The target is a cupin domain-containing protein from Methanolobus, possibly a single domain of it. The binding site lies along a helical stretch near its C-terminus and takes in neighbouring strands and a loop.

Target sequence: MKALKNDLPKTMESKELITREAEWGDMHVGYETYKQDSEWEPLHKGLPDDLCQCPHWGYLLKGRMKVKYKDHEETVNAGEAYYMEPGHVPFMEAGTELVEFSPMKEYKETMEVINRNFDLIQAKK

Starting binder, a 71-residue minibinder: QTVEEALAELPWNFRHRMERMLPILKKAEAGEATEEEEAVLRNFMEANREQVKERFPDVFAAYEEWARRKQ

A model of the two together, with the target as the first chain:
Amino acid sequence: MKALKNDLPKTMESKELITREAEWGDMHVGYETYKQDSEWEPLHKGLPDDLCQCPHWGYLLKGRMKVKYKDHEETVNAGEAYYMEPGHVPFMEAGTELVEFSPMKEYKETMEVINRNFDLIQAKK
Amino acid sequence: QTVEEALAELPWNFRHRMERMLPILKKAEAGEATEEEEAVLRNFMEANREQVKERFPDVFAAYEEWARRKQ
């Protein structure tokens, strides 16, 4: 099973971000295109330690991503494969493109909180 | 195509967000939604108009009727 970026169905498109997603076996597949700096950190409120516990495996096609852990940070640059350990919050700079693989169970658990926080934040604007 | 069948065709993340909106729309139609719930519903439906209209035309029509009445 394989896909080009555009074969993956688009699940969100905004001024900030385009996401394309698939479920392959027990893995979530995400292709993300950041048009602006990401705003993931405030969306993590309510997760354990306010950090995402879902592990991610991915490849950065373009740009730069910073990953904040409880006591350190890591930078991923274009051309690098990455393993994002549990207990993180990512920040993607504008112009970043990546493909990312995550176990569906942990992905759903995290995204249930992320999506609720997103909806509440948008409702207050 | 039923709402349940249309939901099953979507990637999980969009399906999950849509499933959260359906009960809110029912509350809004009944005049029982809070202002926060109404804002969440409006923001989601307007951000995703084309997808919702195409895949959930009856839901979209109900949303538009509610939105028209609230103006």

The binder meets the site with its second and third helices and the loop before helix 2. All structures and outcomes here are predictions of a structural model, plausible but not verified by experiment. Each mutant is made from and compared with the current lead, initially the starting binder.

## Mutant 1: H16R/V40W

Binder His16, in helix 2, touches target Glu112 and hydrogen-bonds to Asn115, while binder Val40, in helix 3, rests against target Asp119. What does enlarging both with H16R/V40W do?

Result: Predicted binding is weaker. The model cannot place the mutant reliably, so neither mutation can be singled out.

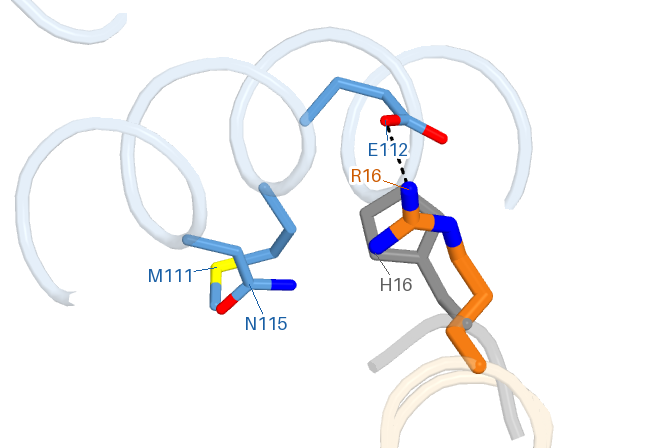
H16R near target Met111, Glu112 and Asn115, with the old side chain gray, the new one orange and target residues blue. The close-ups each come from a single predicted structure, whose polar contacts are dashed; only those that persist from model to model count as bonds in the text.

## Mutant 2: N13D/M21F

In helix 2, binder Asn13 touches target Glu21 and hydrogen-bonds to Asn115, while binder Met21 only grazes target Asp119. How does N13D/M21F fare?

Result: It underperforms badly in silico, with no dependable pose. A negative charge beside target Glu21 may be unfavorable, but the phenylalanine could also contribute.

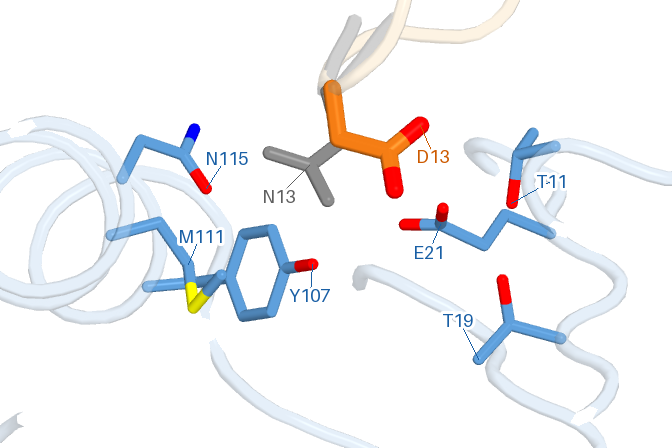
N13D overlaid on the lead's pose, near target Glu21, Tyr107 and Asn115.

## Mutant 3: N13H

What if N13H alone replaces the binder amide that meets target Glu21 and Asn115 with a ring that can also form hydrogen bonds?

Result: The mutation is predicted to be very harmful, and the binder's placement becomes uncertain. Histidine probably cannot reproduce the fit and bonding geometry of the smaller asparagine.

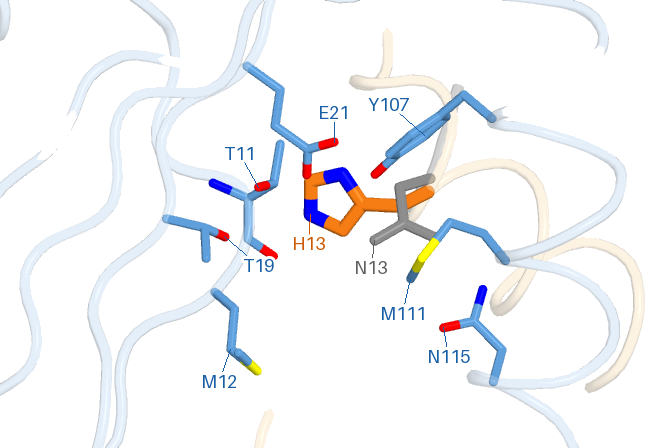
N13H overlaid on the lead's pose, near target Glu21, Tyr107 and Asn115.

## Mutant 4: H16Q

Binder His16 lies against target Glu112 and Asn115, hydrogen-bonding to the latter. What comes of exchanging its ring for an amide with H16Q?

Result: Predicted binding is stronger, and this mutant becomes the current lead. Gln16 keeps the hydrogen bond to target Asn115 and the contact with Glu112. Its flexible side chain may make that bond more comfortably.

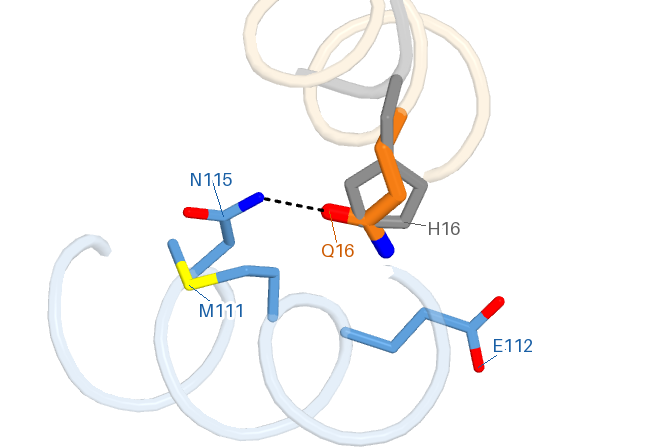
H16Q beside target Met111, Glu112 and Asn115.

## Mutant 5: R20M

Binder Arg20, in helix 2, touches target Arg116 and forms a salt bridge with Asp119. What happens when R20M removes its charge?

Result: The mutant underperforms in silico. Met20 touches target Glu112 and Arg116, but the salt bridge is gone. Among other shifts, binder Asn13 loses its hydrogen bond to target Asn115, while binder Gln16 gains one to the backbone of target Lys108. The losses may outweigh the gains in this setting.

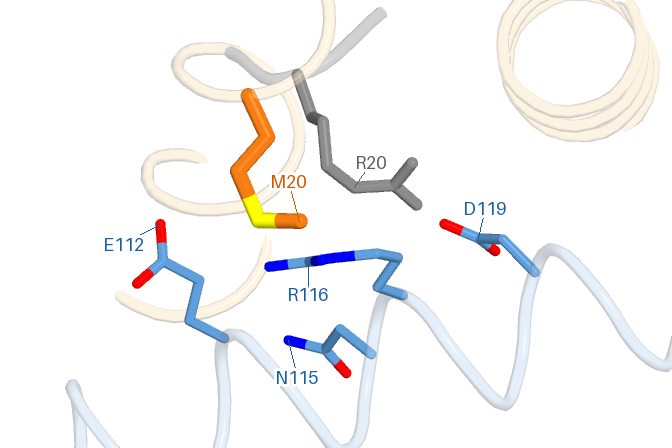
R20M among target Glu112, Asn115, Arg116 and Asp119.

## Mutant 6: A39V

Binder Ala39, in helix 3, lightly brushes target Ala123. How does a branched side chain, A39V, do there?

Result: Predicted binding is much weaker. Val39 now rests on target Ala123, but binder Val40 loses contact with target Leu120. The added bulk may disturb how helix 3 sits.

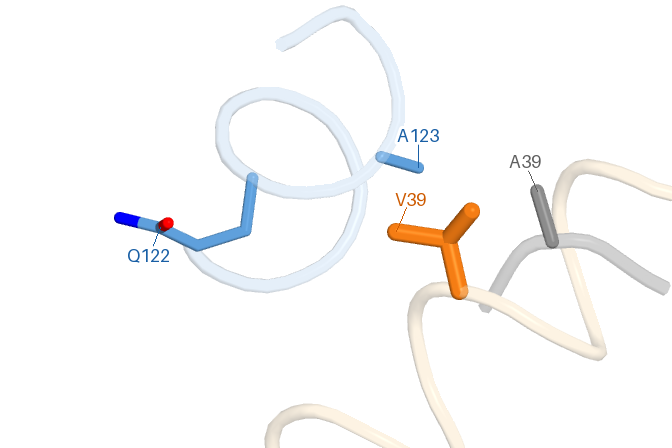
A39V beside target Gln122 and Ala123.

## Mutant 7: W12Y/R20M

Binder Trp12, in helix 2, lies against target Met104, Tyr107, Lys108, Met111 and Glu112, while binder Arg20 touches target Arg116 and pairs with Asp119. What is the effect of W12Y/R20M?

Result: The pair is predicted to be helpful, and both mutations join H16Q in the current lead. Tyr12 still touches target Met104, Tyr107 and Lys108, and Met20 meets target Asn115 and Arg116. The backbones of binder Tyr12 and Asn13 now hydrogen-bond to target Glu21, which binder Pro11 also reaches. Since R20M alone underperforms, the gain points to W12Y, whose smaller ring may let the backbone approach the target's strand.

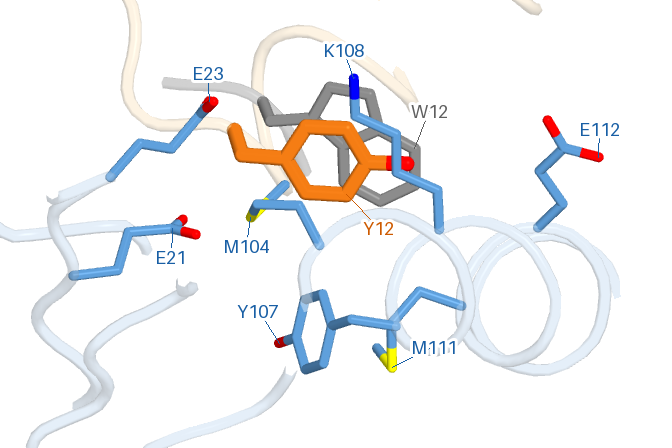
W12Y among target Glu21, Met104, Tyr107 and Lys108.

## Mutant 8: Y12F/R17P

Binder Tyr12 sits against target Met104, Tyr107 and Lys108. Binder Arg17, also in helix 2, touches target Asn115 and Phe118 and forms a salt bridge with Asp119. How does Y12F/R17P compare?

Result: It underperforms severely in silico and finds no convincing pose. Proline cannot form the salt bridge and tends to break helices, a plausible cause that this pair does not isolate.

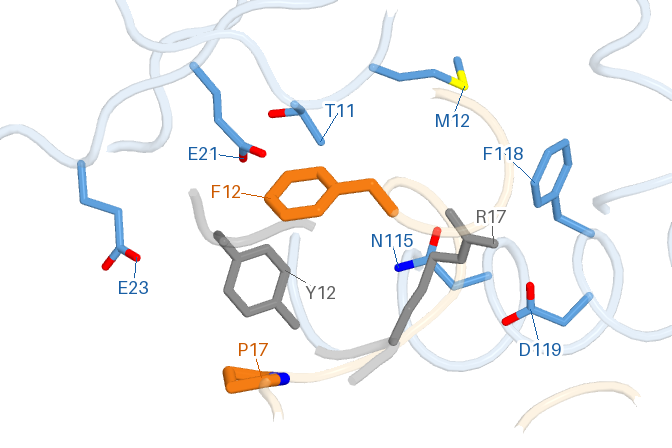
Y12F/R17P overlaid on the lead's pose, near target Glu21, Asn115, Phe118 and Asp119.

## Mutant 9: A47V

Binder Ala47, in helix 3, has no lasting contact with the target. What does A47V do?

Result: It is predicted to be very harmful. Val47 makes no consistent contact either, so the interface does not explain this. Valine might upset the binder's own packing.

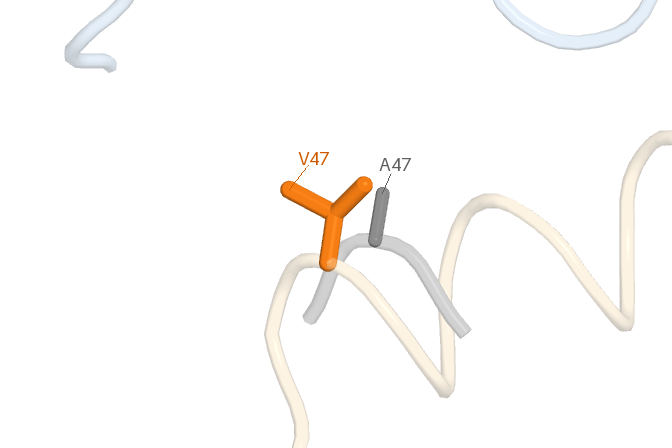
A47V, with no target residue close enough to be drawn.

## Mutant 10: Y12F/R17E

Y12F/R17E takes the hydroxyl off the binder ring beside target Met104, Tyr107 and Lys108, and reverses the binder charge paired with target Asp119. What follows?

Result: Predicted binding is far weaker, with no reliable placement. Repulsion between binder Glu17 and target Asp119 is a reasonable guess, though two things change at once.

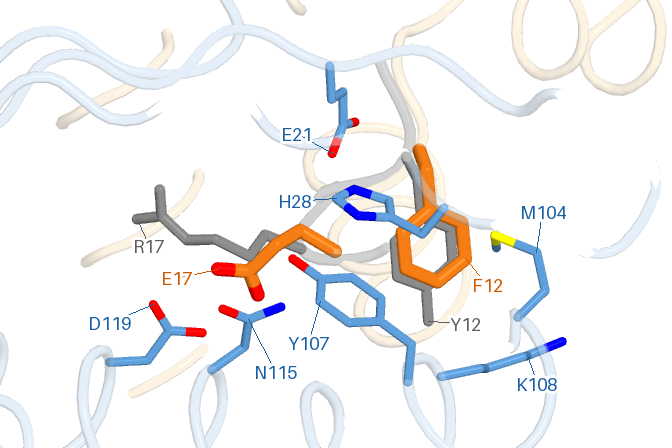
Y12F/R17E near target Met104, Tyr107, Lys108, Asn115 and Asp119.

## Mutant 11: A39L

Binder Ala39 only just reaches target Ala123. Leucine is longer than valine and more at home in helices, so how does A39L fare?

Result: This mutant underperforms by a wide margin in silico. Leu39 contacts target Ala123, and binder Arg17 adds packing against target Asp119, neither of which explains the drop. Taken with A39V, it suggests little room at this position.

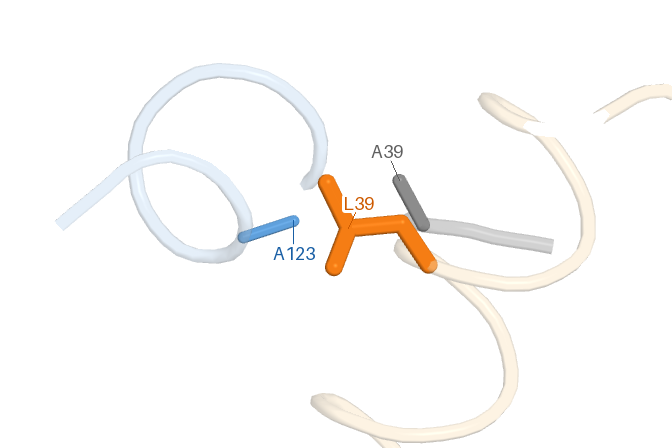
A39L beside target Ala123.

## Mutant 12: N13S/F14Y

In the current lead, binder Asn13 hydrogen-bonds to target Glu21, Tyr107 and Asn115, while its neighbour Phe14 skims target Thr11 and Glu21. What does N13S/F14Y bring?

Result: The pair is predicted to be highly harmful, leaving the pose unresolved. Serine may be too short to span asparagine's partners, although an effect of F14Y cannot be excluded.

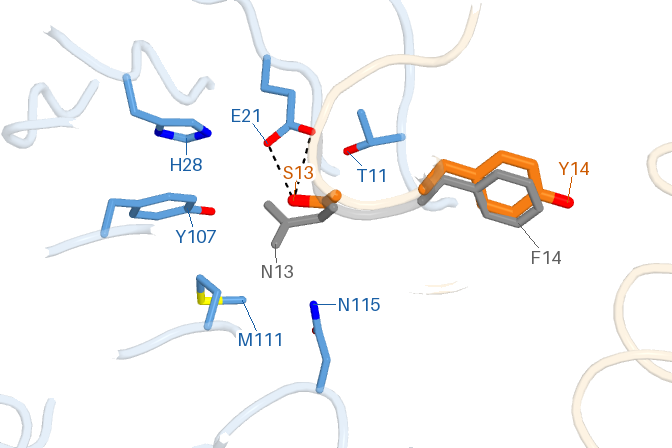
N13S/F14Y near target Thr11, Glu21, Tyr107 and Asn115.

## Mutant 13: Y12F

Binder Tyr12 contacts target Met104, Tyr107 and Lys108, and its backbone bonds to target Glu21. What does Y12F do by itself?

Result: It outperforms in silico and becomes the current lead. Phe12 no longer shows that backbone bond, but keeps the packing and adds target Glu23 and His28. Binder Gln16 gains contact with target Met111 and hydrogen bonds to the backbone of Lys108 and Glu112, while binder Met20 leaves target Asn115. Without a hydroxyl to accommodate, the ring may seat better. This also implicates R17P and R17E in the earlier losses with Y12F.

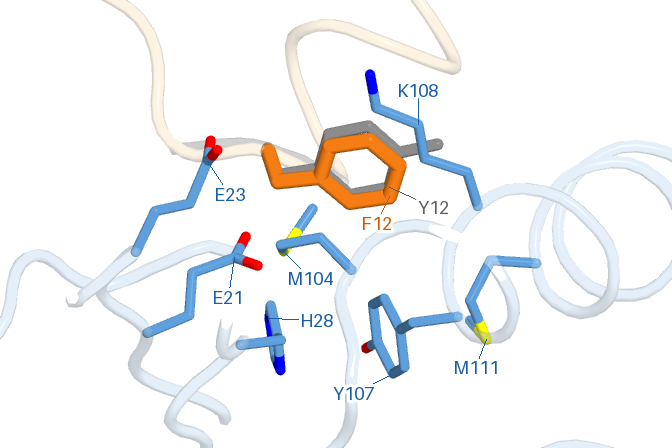
Y12F among target Glu23, His28, Met104, Tyr107 and Lys108.

## Mutant 14: Q16N/R17H

Binder Gln16 hydrogen-bonds to target Asn115 and the backbone of Lys108 and Glu112. Binder Arg17 touches target Asn115 and Phe118 and pairs with Asp119. How does shortening both with Q16N/R17H turn out?

Result: Predicted binding is weaker. Asn16 retains only the bond to target Asn115, and His17 loses target Phe118 and trades the salt bridge for a hydrogen bond. Binder Phe12 also loses target Glu23 and His28, and binder Arg15 its salt bridge with Glu23. Reduced reach at either position could be responsible.

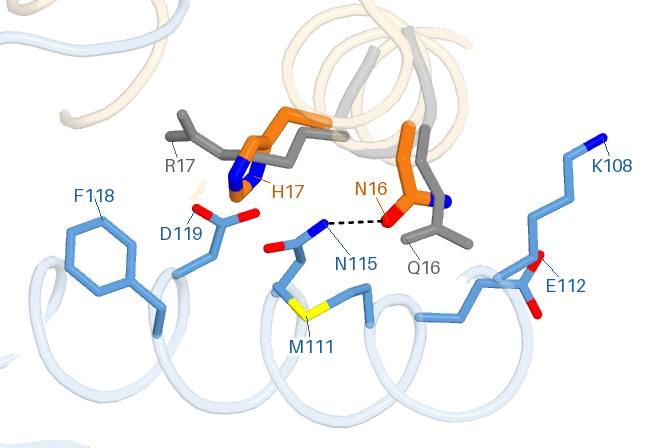
Q16N/R17H near target Lys108, Glu112, Asn115, Phe118 and Asp119.

## Mutant 15: P11I/N13D

Binder Pro11, in the loop before helix 2, rests on target Pro9 and Glu21, and binder Asn13 bonds to target Glu21, Tyr107 and Asn115. What is the outcome of P11I/N13D?

Result: The mutant greatly underperforms in silico, with no trustworthy pose. Aspartate lacks the amide's hydrogen-bond donor and may repel target Glu21, but losing proline's rigidity could matter too.

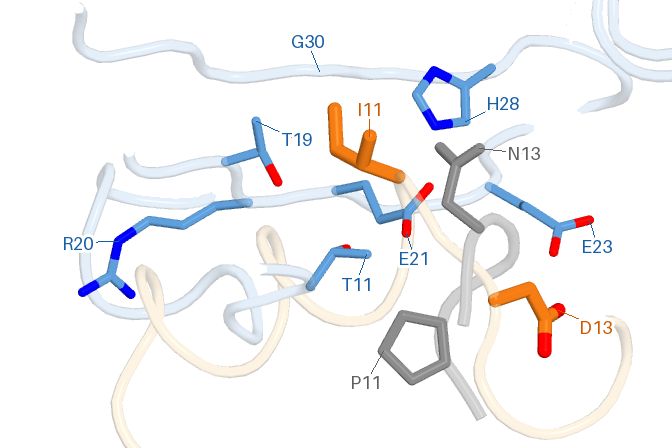
P11I/N13D overlaid on the lead's pose, near target Thr11, Glu21 and Glu23.

## Mutant 16: P11L/F44L

Binder Pro11 meets target Pro9 and Glu21, while binder Phe44, in helix 3, hardly reaches target Asp119. What if P11L/F44L makes both leucine?

Result: Predicted binding is much weaker, and the model settles on no clear arrangement. A looser loop or altered packing within the binder might account for it, and the two cannot be separated.

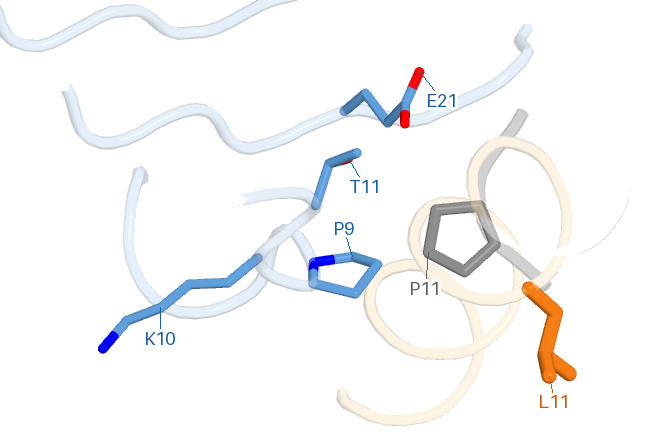
P11L overlaid on the lead's pose, near target Pro9, Lys10, Thr11 and Glu21.

## Mutant 17: F12I/N13T

Binder Phe12 nestles among target Glu23, His28, Met104, Tyr107 and Lys108, and binder Asn13 bonds to target Glu21, Tyr107 and Asn115. How does F12I/N13T perform?

Result: The pair is predicted to be very harmful, and no firm pose emerges. Adjacent beta-branched residues may strain the helix, besides giving up the ring and the amide.

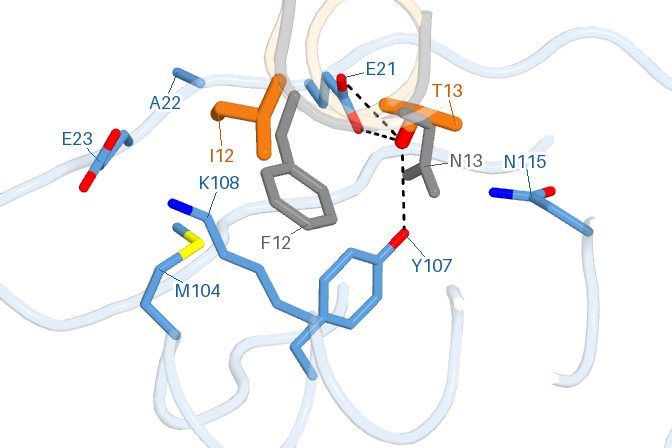
F12I/N13T near target Glu21, Glu23, Met104, Tyr107, Lys108 and Asn115.

## What the predictions favor

The best design is mutant 13, which carries W12F/H16Q/R20M relative to the starting binder and far outperforms it in silico.

Final sequence: QTVEEALAELPFNFRQRMEMMLPILKKAEAGEATEEEEAVLRNFMEANREQVKERFPDVFAAYEEWARRKQ

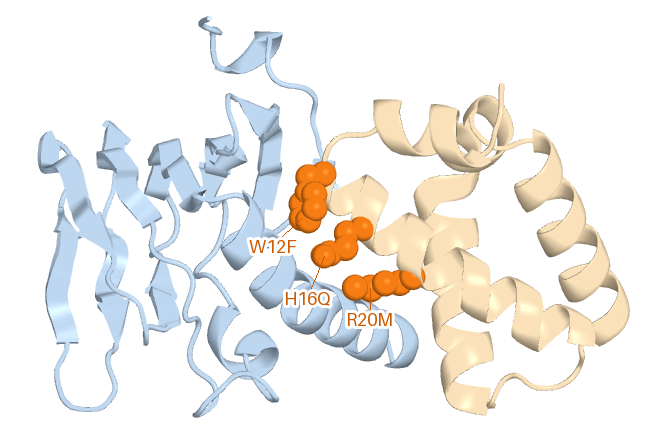
The final complex, with the target pale blue, the binder pale orange and side chains that differ from the start as orange spheres.

The predictions favor an interface carried by binder helix 2. At position 12, phenylalanine does best of the aromatic residues tried, lying between the target's helix and its strand residues Glu23 and His28. Position 13 favors asparagine, which links target Glu21, Tyr107 and Asn115. Every mutant replacing it does far worse, though only N13H is tested alone.

At binder position 16, the predictions favor glutamine, long enough to bond with both target Asn115 and the helix backbone. At position 17 they favor arginine, paired with target Asp119. Binder Met20 is carried along but shows no benefit of its own.

In the binder, the modelled results argue against proline or a negative charge at position 17, larger hydrophobic residues at Ala39, and valine at Ala47. Keeping Pro11 also looks prudent, although that evidence comes only from paired mutations.